# A nanobody against a helical face of shikimate kinase

The surface covered by this nanobody was a largely helical face of shikimate kinase from Eubacteriales. It was rich in glutamate and lysine, with aromatic and methionine side chains among them and some strand and loop at the margins. Structures and binding changes alike were computed, not measured, and came from a model's assessment of each variant's interface.

Target sequence: MKKNILLIGMPGCGKSSIGKALSKSMDLKYIDMDDYIEKKTGKAISELFEKGEDYFRDIETECAKEISNMENMLISAGGGIILRKENMDFLKKTSTVIFINRSVKNLLKSKNLGANRPLLKDNENHIYKLYNDRIGLYKKYADIEVDNNGYFKNCVEEIMRKIR

Starting nanobody: QVQLVESGGGLVQAGGSLRLSCAASGFNFSVFTMAWYRQAPGKEREWVAAIFGSRGITKYADSVKGRFTISRDNAKNTVYLQMNSLKPEDTAVYYCYVLLAYEYWGQGTQVTVSA

This is the structural model for those sequences.
């Protein structure tokens, strides 16, 4: 059994709330990779993206490597973590990967996420395109896939059953 | 156990230089980002500079860019802060820092810059 659990999925899929609940239930240390990046750089994610997406992605890769060297963590990764194979090569070595799949319809109900997530700003068609571009990668890297379109507790319980 | 031990602080006149060192142990030093923070009397700790493990990427607070240089020696598990063109406002306790699962801080080293 891997020493860490990694949550992947679209922005707004529930990684943070599900991750915090799982970490408490499983006695794991919760870490949000975007918070980790902000702590390391002293900059908000949006500020890093202003310097260019590759600039941000290089930092994200460095942080993925660092976190992969930890143990007993429940890790909530940014939505774009799967865009670089190198990130997933680091993280999968020490993590069981869980894809939290939430429909675009339900993702759109979280309209305020764009303020701190530059790739999701104000465009419904953008969210559909992003989902379609990424869904194959989420499924490819996931060891476990769960649906988060119903009750929150059901998603958490399904994850715990599938891990055990 | 994680240990961070700073050295190199002292009293220096404005315009002068100091080099801080932080000896690190108890974790895989070469992998992790190392940082310096500082805390002036009555102020909150502020981030000063960071150096990433594998690519040598360095970052600086705007207030120290061009004057301070962070570096590391992975063979000695040591991170350095070269502080040039020091100003009285650089007076602070300087802390070595690493973020693993938990935050770890050194005991700090005093830097005092006199006019």
């Amino acid at each position: 059994m891997k020493k860490n659990i990694l949550l992947i999925g679209m922005p707004g899929c529930g990684k943070s709330s599900i991750g915090k609940a799982l970490s408490k239930s499983m006695d794991l240390k919760y870490i949000d990779m975007d918070d980790y990046i902000e702590k390391k750089t002293g900059k908000a994610i949006s500020e890093l993206f202003e310097k260019g997406e590759d600039y941000f992605r290089d930092i994200e890769t460095e942080c993925a490597k660092e976190i992969s060297n930890m143990e007993n963590m429940l890790i909530s990764a940014g939505g774009g973590i799967i865009l670089r194979k190198e990130n997933m090569d680091f993280l999968k070595k020490t993590s069981t990967v869980i894809f939290i799949n939430r429909s675009v319809k339900n993702l759109l109900k979280s309209k305020n996420l764009g303020a701190n997530r530059p790739l999701l700003k104000d465009n419904e068609n953008h969210i559909y395109k992003l989902y379609n571009d990424r869904i194959g990668l989420y499924k490819k890297y996931a060891d476990i896939e769960v649906d988060n379109n119903g009750y929150f507790k059901n998603c958490v319980e399904e994850i715990m059953r599938k891990i055990r | 156990q994680v240990q961070l031990v700073e050295s190199g602080g002292g009293l220096v006149q404005a315009g002068g230089s100091l080099r801080l060192s932080c000896a690190a142990s108890g974790f895989n030093f070469s992998v992790f980002t190392m940082a310096w923070y500082r805390q002036a009397p009555g102020k909150e700790r502020e981030w000063v500079a960071a150096i990433f493990g594998s690519r040598g990427i360095t970052k600086y607070a705007d207030s120290v860019k061009g004057r301070f240089t962070i570096s590391r020696d992975n063979a000695k598990n040591t991170v350095y802060l070269q502080m040039n063109s020091l100003k009285p406002e650089d007076t602070a306790v300087y802390y070595c820092y690493v973020l693993l699962a938990y935050e770890y801080w050194g005991q700090g080293t005093q830097v005092t810059v006199s006019a």

Numbering ran sequentially along each chain, without an antibody scheme. Each variant was made from the best design so far, the incumbent, and compared with it.

## The CDR1 side of the interface

For the phenylalanine 32 to threonine variant, predicted binding strength shrank sharply. The binder's Phe32, in CDR1, had rested against target Glu66, Asn69 and Met70, whereas the threonine variant had no reliable pose. A short, polar side chain probably could not cover that patch.

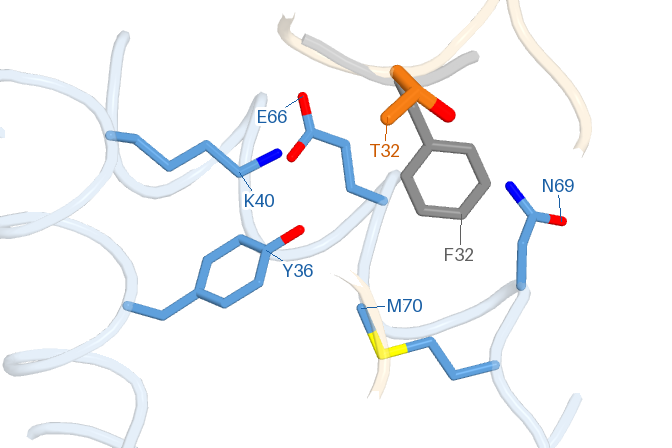
Phenylalanine 32 to threonine near target Glu66, Asn69 and Met70, with the old side chain gray, the new one orange and target residues blue. The close-ups each come from a single predicted structure, whose polar contacts are dashed; the text follows the consensus of the predictions, so the two can differ.

Applied to the same binder, phenylalanine 32 to histidine was predicted to be highly detrimental. Again the model could not place the binder with confidence. A ring alone was evidently insufficient, perhaps because imidazole is smaller and more polar than phenyl and a poorer partner for target Met70. Phe32 stayed.

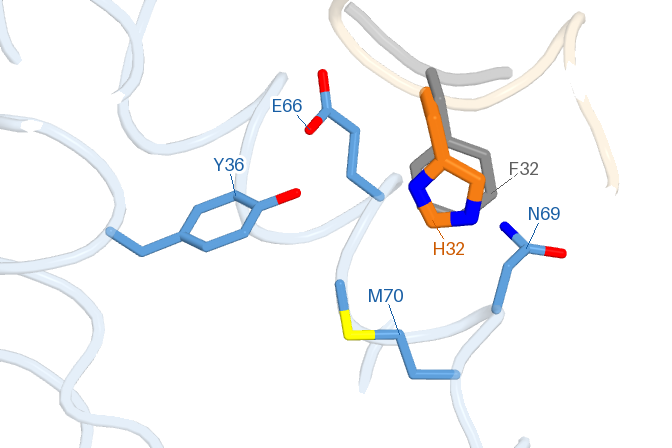
Phenylalanine 32 to histidine, with target Tyr36, Glu66, Asn69 and Met70.

## Around target Glu62 and Glu66

The predicted effect of serine 54 to tyrosine, in CDR2, was an improvement in binding. Serine had hydrogen-bonded to target Glu62 and touched Lys65. Tyrosine lay against Thr61, Glu62, Lys65, Glu86 and Phe90, hydrogen-bonding to Glu86 and, through its backbone, to Glu62. The neighbouring binder Arg55 also gained a backbone bond to Glu62. The ring likely filled space that serine had left open, and this variant became the incumbent.

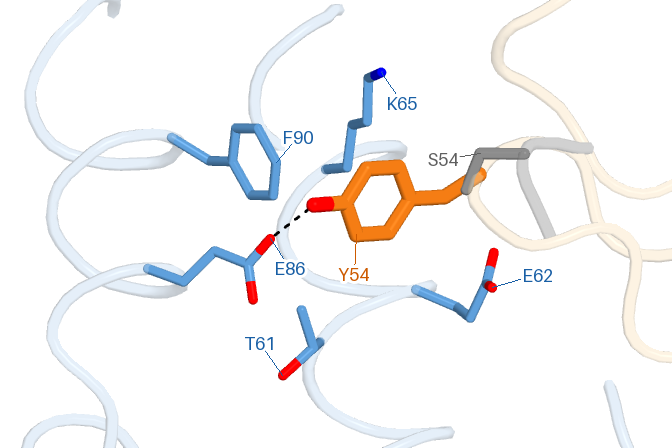
Serine 54 to tyrosine, with target Thr61, Glu62, Lys65, Glu86 and Phe90.

For the phenylalanine 32 to tryptophan variant, modelled binding strength persisted about unchanged. The indole met the same target residues, Glu66, Asn69 and Met70, while contacts elsewhere were traded: binder Ala101 gained a backbone bond to target Lys29, for example, and binder Leu99 lost one to target Tyr36. Position 32 seemed to need a large hydrophobic ring, which the incumbent's phenylalanine already supplied, so it was kept.

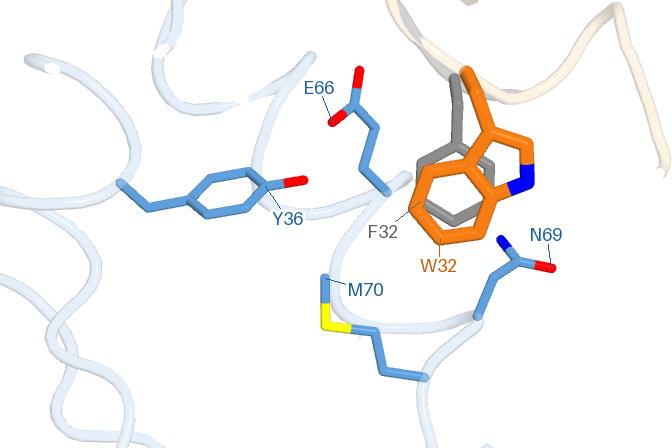
Phenylalanine 32 to tryptophan, with target Tyr36, Glu66, Asn69 and Met70.

Changing threonine 33 to histidine in CDR1 was predicted to be very harmful to binding. Threonine had leaned on target Lys40 and hydrogen-bonded to Glu66 through both backbone and side chain. Histidine added hydrogen bonds to Lys40 but lost the side-chain bond to Glu66. The new bonds apparently did not compensate, and the mutation was dropped.

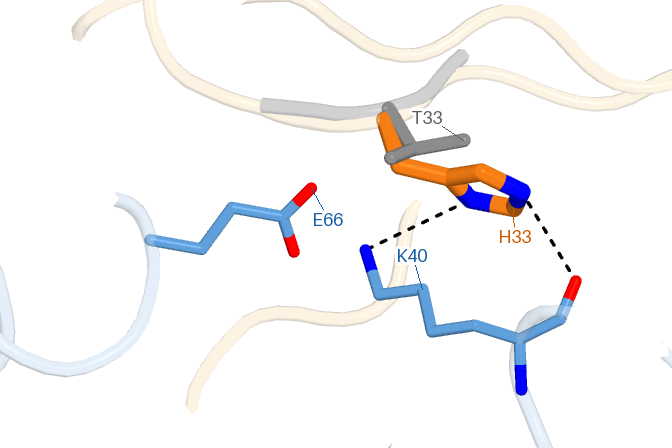
Threonine 33 to histidine, with target Lys40 and Glu66.

The computed effect of arginine 55 to histidine, judged against the incumbent, was neutral. This CDR2 arginine had formed a salt bridge with target Glu86 but also sat near the like-charged Arg84. Histidine gave up both, kept the backbone bond to Glu62, and added packing and another hydrogen bond there. Gains and losses may have cancelled, and Arg55 remained.

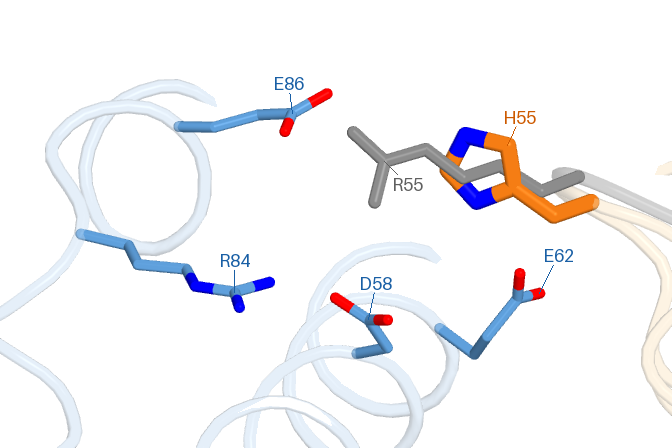
Arginine 55 to histidine, with target Asp58, Glu62, Arg84 and Glu86.

For the tyrosine 54 to tryptophan variant, predicted binding strength held roughly steady. Tryptophan covered the same target residues as tyrosine but made no hydrogen bond to Glu86, while binder Arg55 switched its salt bridge from Glu86 to Glu62. This suggested that aromatic coverage mattered more than the hydroxyl. The incumbent kept its tyrosine.

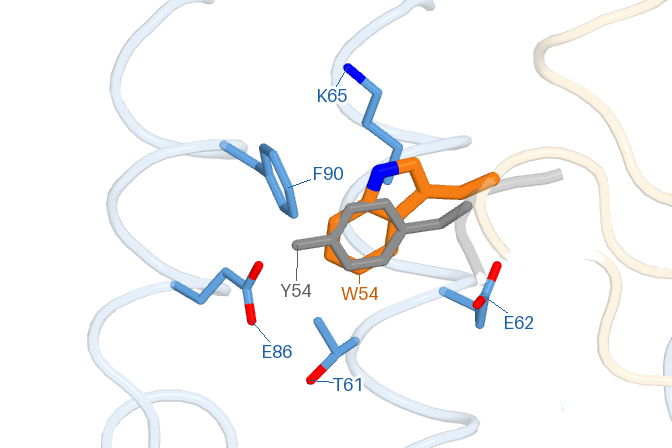
Tyrosine 54 to tryptophan, with target Thr61, Glu62, Lys65, Glu86 and Phe90.

In the same background, tyrosine 54 to arginine was predicted to be strongly detrimental. Arginine formed salt bridges with target Glu62 and Glu86, yet lost the packing against Thr61 and Phe90. Binder Arg55 also lost its Glu86 salt bridge and its backbone bond to Glu62. Exposed ion pairs often gain little over solvation by water, and here they were probably a poor substitute for a ring. Tyr54 stayed.

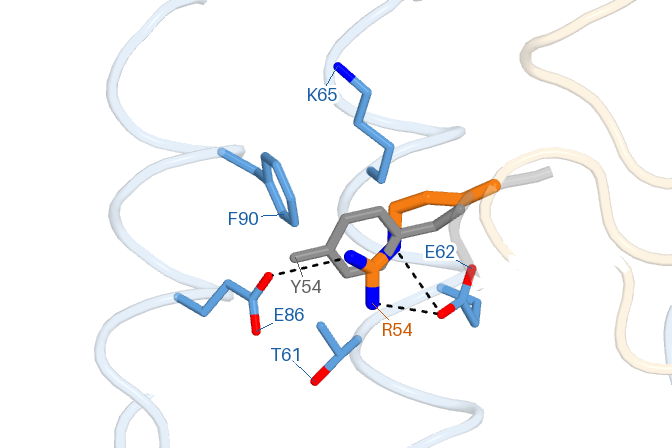
Tyrosine 54 to arginine, with target Thr61, Glu62, Lys65, Glu86 and Phe90.

The effect of arginine 55 to lysine on modelled binding was negligible, and it was not adopted. Lysine retained only the backbone bond to target Glu62, neither pairing with Glu86 nor approaching Arg84. Arginine, histidine and lysine all shared that bond, so the main chain may have counted for more than the side chain here.

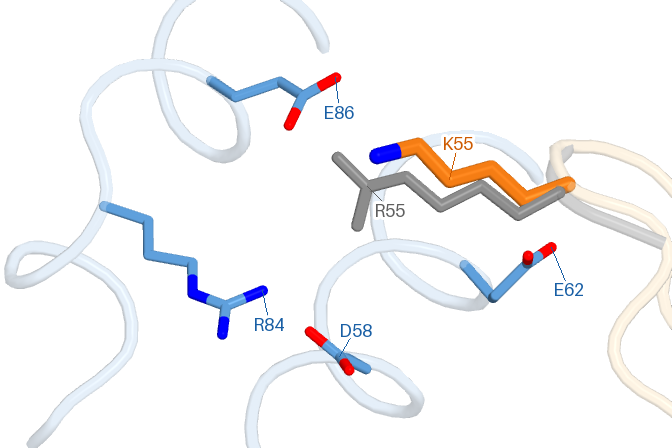
Arginine 55 to lysine, with target Asp58, Glu62, Arg84 and Glu86.

## Lightly contacting positions in the three loops

For the asparagine 28 to threonine variant, expected binding strength stayed about level. The CDR1 asparagine had only grazed target Asn69, and threonine made no lasting contact. There was presumably little to lose, and the incumbent stood.

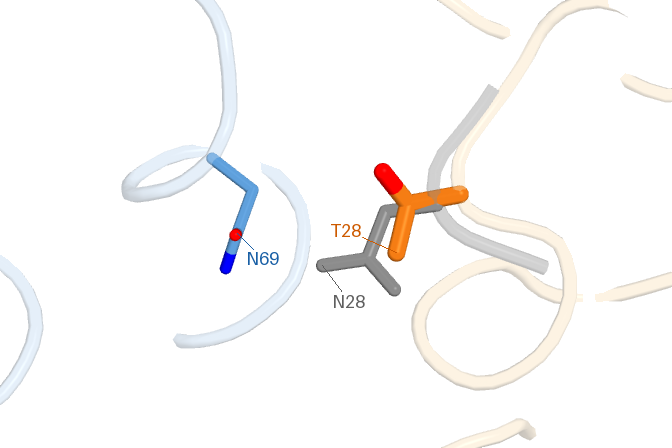
Asparagine 28 to threonine, with target Asn69.

Mutating glycine 53 to arginine in CDR2 was predicted to damage binding severely. Both residues merely brushed target Glu62, and binder Trp47 even gained a hydrogen bond to the backbone of target Lys40, so the contacts did not explain the loss. Glycine, which was retained, may have allowed a loop shape that arginine could not adopt.

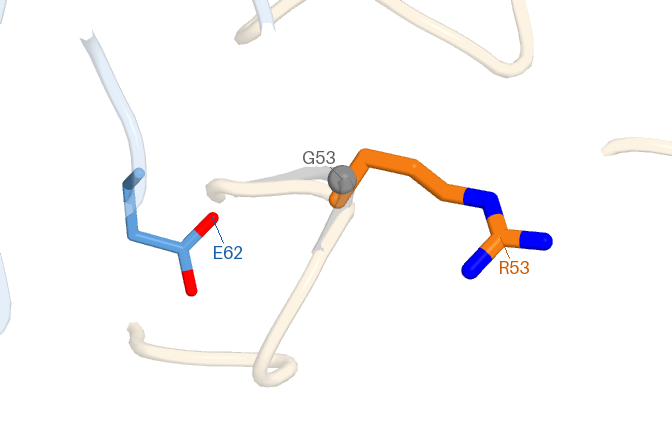
Glycine 53 to arginine, with target Glu62.

The computed effect of leucine 100 to methionine, in CDR3, was better binding, and this variant became the incumbent. Both side chains made only glancing contact with target Tyr36 and Met70. The more flexible methionine might have settled more easily there, but the contacts showed no reason for the gain.

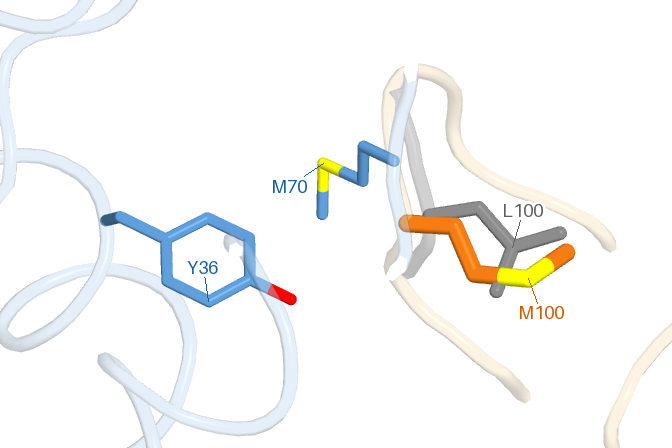
Leucine 100 to methionine, with target Tyr36 and Met70.

## Where CDR1 and CDR3 met the target

For the valine 31 to serine variant, predicted binding strength fell. The CDR1 valine had packed against target Glu66 and Asn69, whereas serine offered just a hydrogen bond to Asn69. In the framework, binder Trp47 gained contact with target Thr41 and Gly42, and binder Lys65 came near the like-charged target Lys51. Lost nonpolar packing was a plausible cause, and valine was kept.

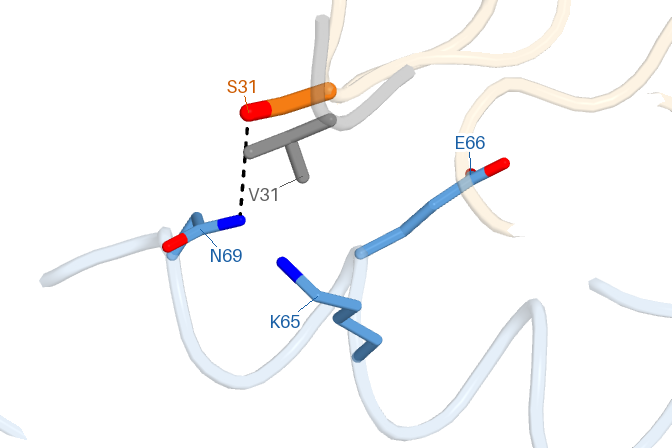
Valine 31 to serine, with target Lys65, Glu66 and Asn69.

Applied to the incumbent that now carried Met100, asparagine 28 to threonine was again predicted to be neutral. The faint contact with target Asn69 disappeared as before, consistent with a peripheral position, and Asn28 remained.

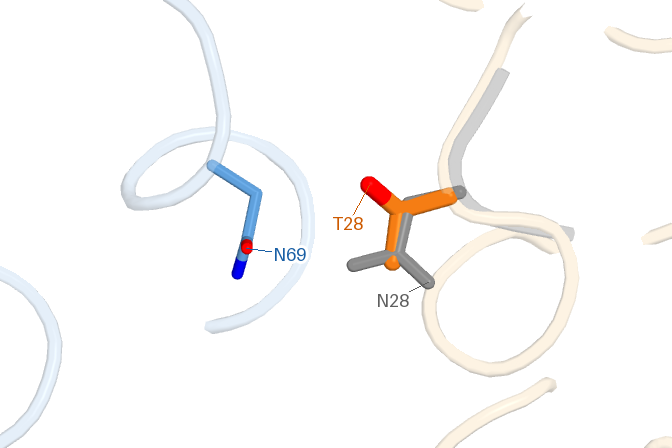
Asparagine 28 to threonine, with target Asn69.

The effect of tyrosine 102 to alanine on predicted binding was also about neutral. The CDR3 tyrosine had lain against target Lys29, which alanine scarcely reached, but binder Ala101 gained a backbone hydrogen bond to that lysine. Either the ring contributed little or the new bond offset its loss. The mutation was not carried forward.

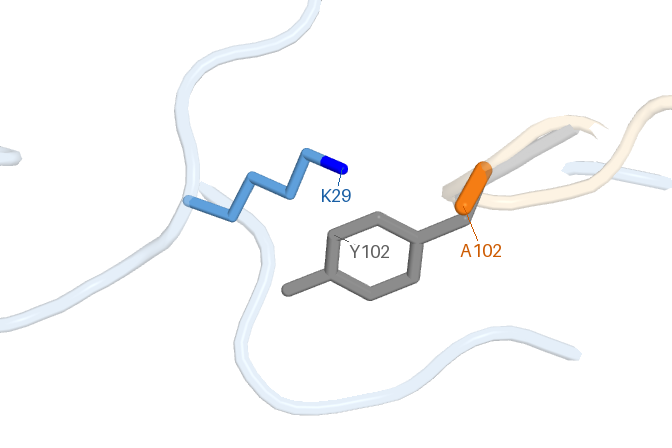
Tyrosine 102 to alanine, with target Lys29.

For the threonine 33 to asparagine variant, modelled binding strength declined, and threonine stayed. Asparagine preserved the packing on target Lys40 and the backbone bond to Glu66 but, like histidine, lacked the side-chain bond to Glu66. Binder Glu103 also lost contact with target Lys39. Both replacements pointed to a well-placed threonine hydroxyl.

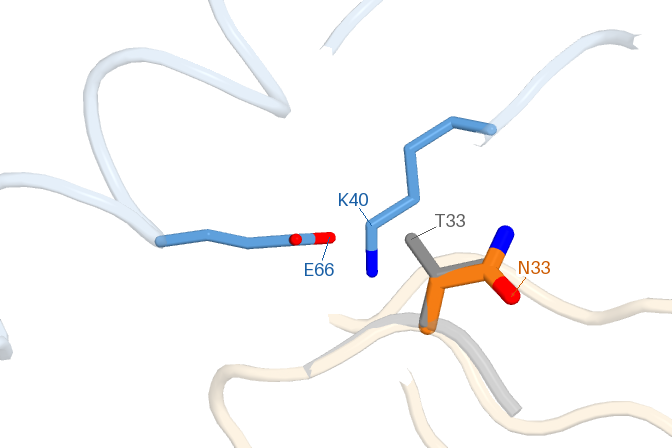
Threonine 33 to asparagine, with target Lys40 and Glu66.

## The interface as a whole

The best design combined serine 54 to tyrosine with leucine 100 to methionine. It was predicted to bind far better than the starting nanobody, with a confidently modelled interface.

Final nanobody: QVQLVESGGGLVQAGGSLRLSCAASGFNFSVFTMAWYRQAPGKEREWVAAIFGYRGITKYADSVKGRFTISRDNAKNTVYLQMNSLKPEDTAVYYCYVLMAYEYWGQGTQVTVSA

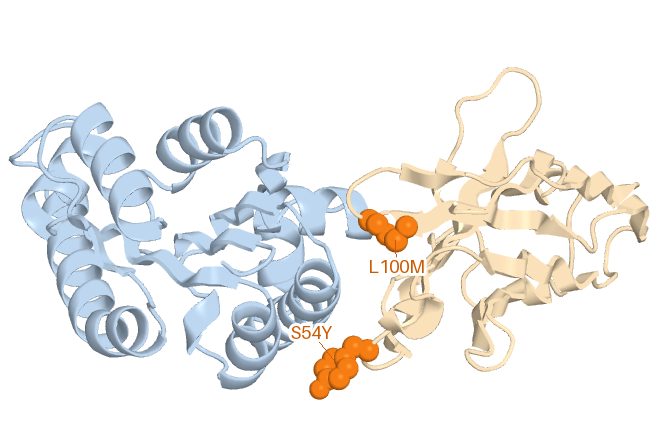
The final complex, with the target pale blue, the binder pale orange and the side chains that differ from the start as orange spheres.

The predictions favored large aromatic rings at two binder positions: tyrosine or tryptophan at 54, against target Thr61, Glu62, Lys65, Glu86 and Phe90, and phenylalanine or tryptophan at 32, against Glu66 and Met70. They also favored threonine at 33 to hydrogen-bond with Glu66, valine at 31 for packing, glycine at 53 and methionine at 100, the last two for reasons the contacts left open. Binder Phe52, Lys59 and Leu99 contacted the target throughout the comparison of first and final designs but were never varied, while positions 28, 55 and 102 tolerated the substitutions tried.

The changes to avoid, by these predictions, were smaller polar residues at 31 or 32, histidine or asparagine at 33, and arginine at 53 or 54. Despite its many charges, this surface seemed to reward close packing and well-placed hydrogen bonds more than added salt bridges.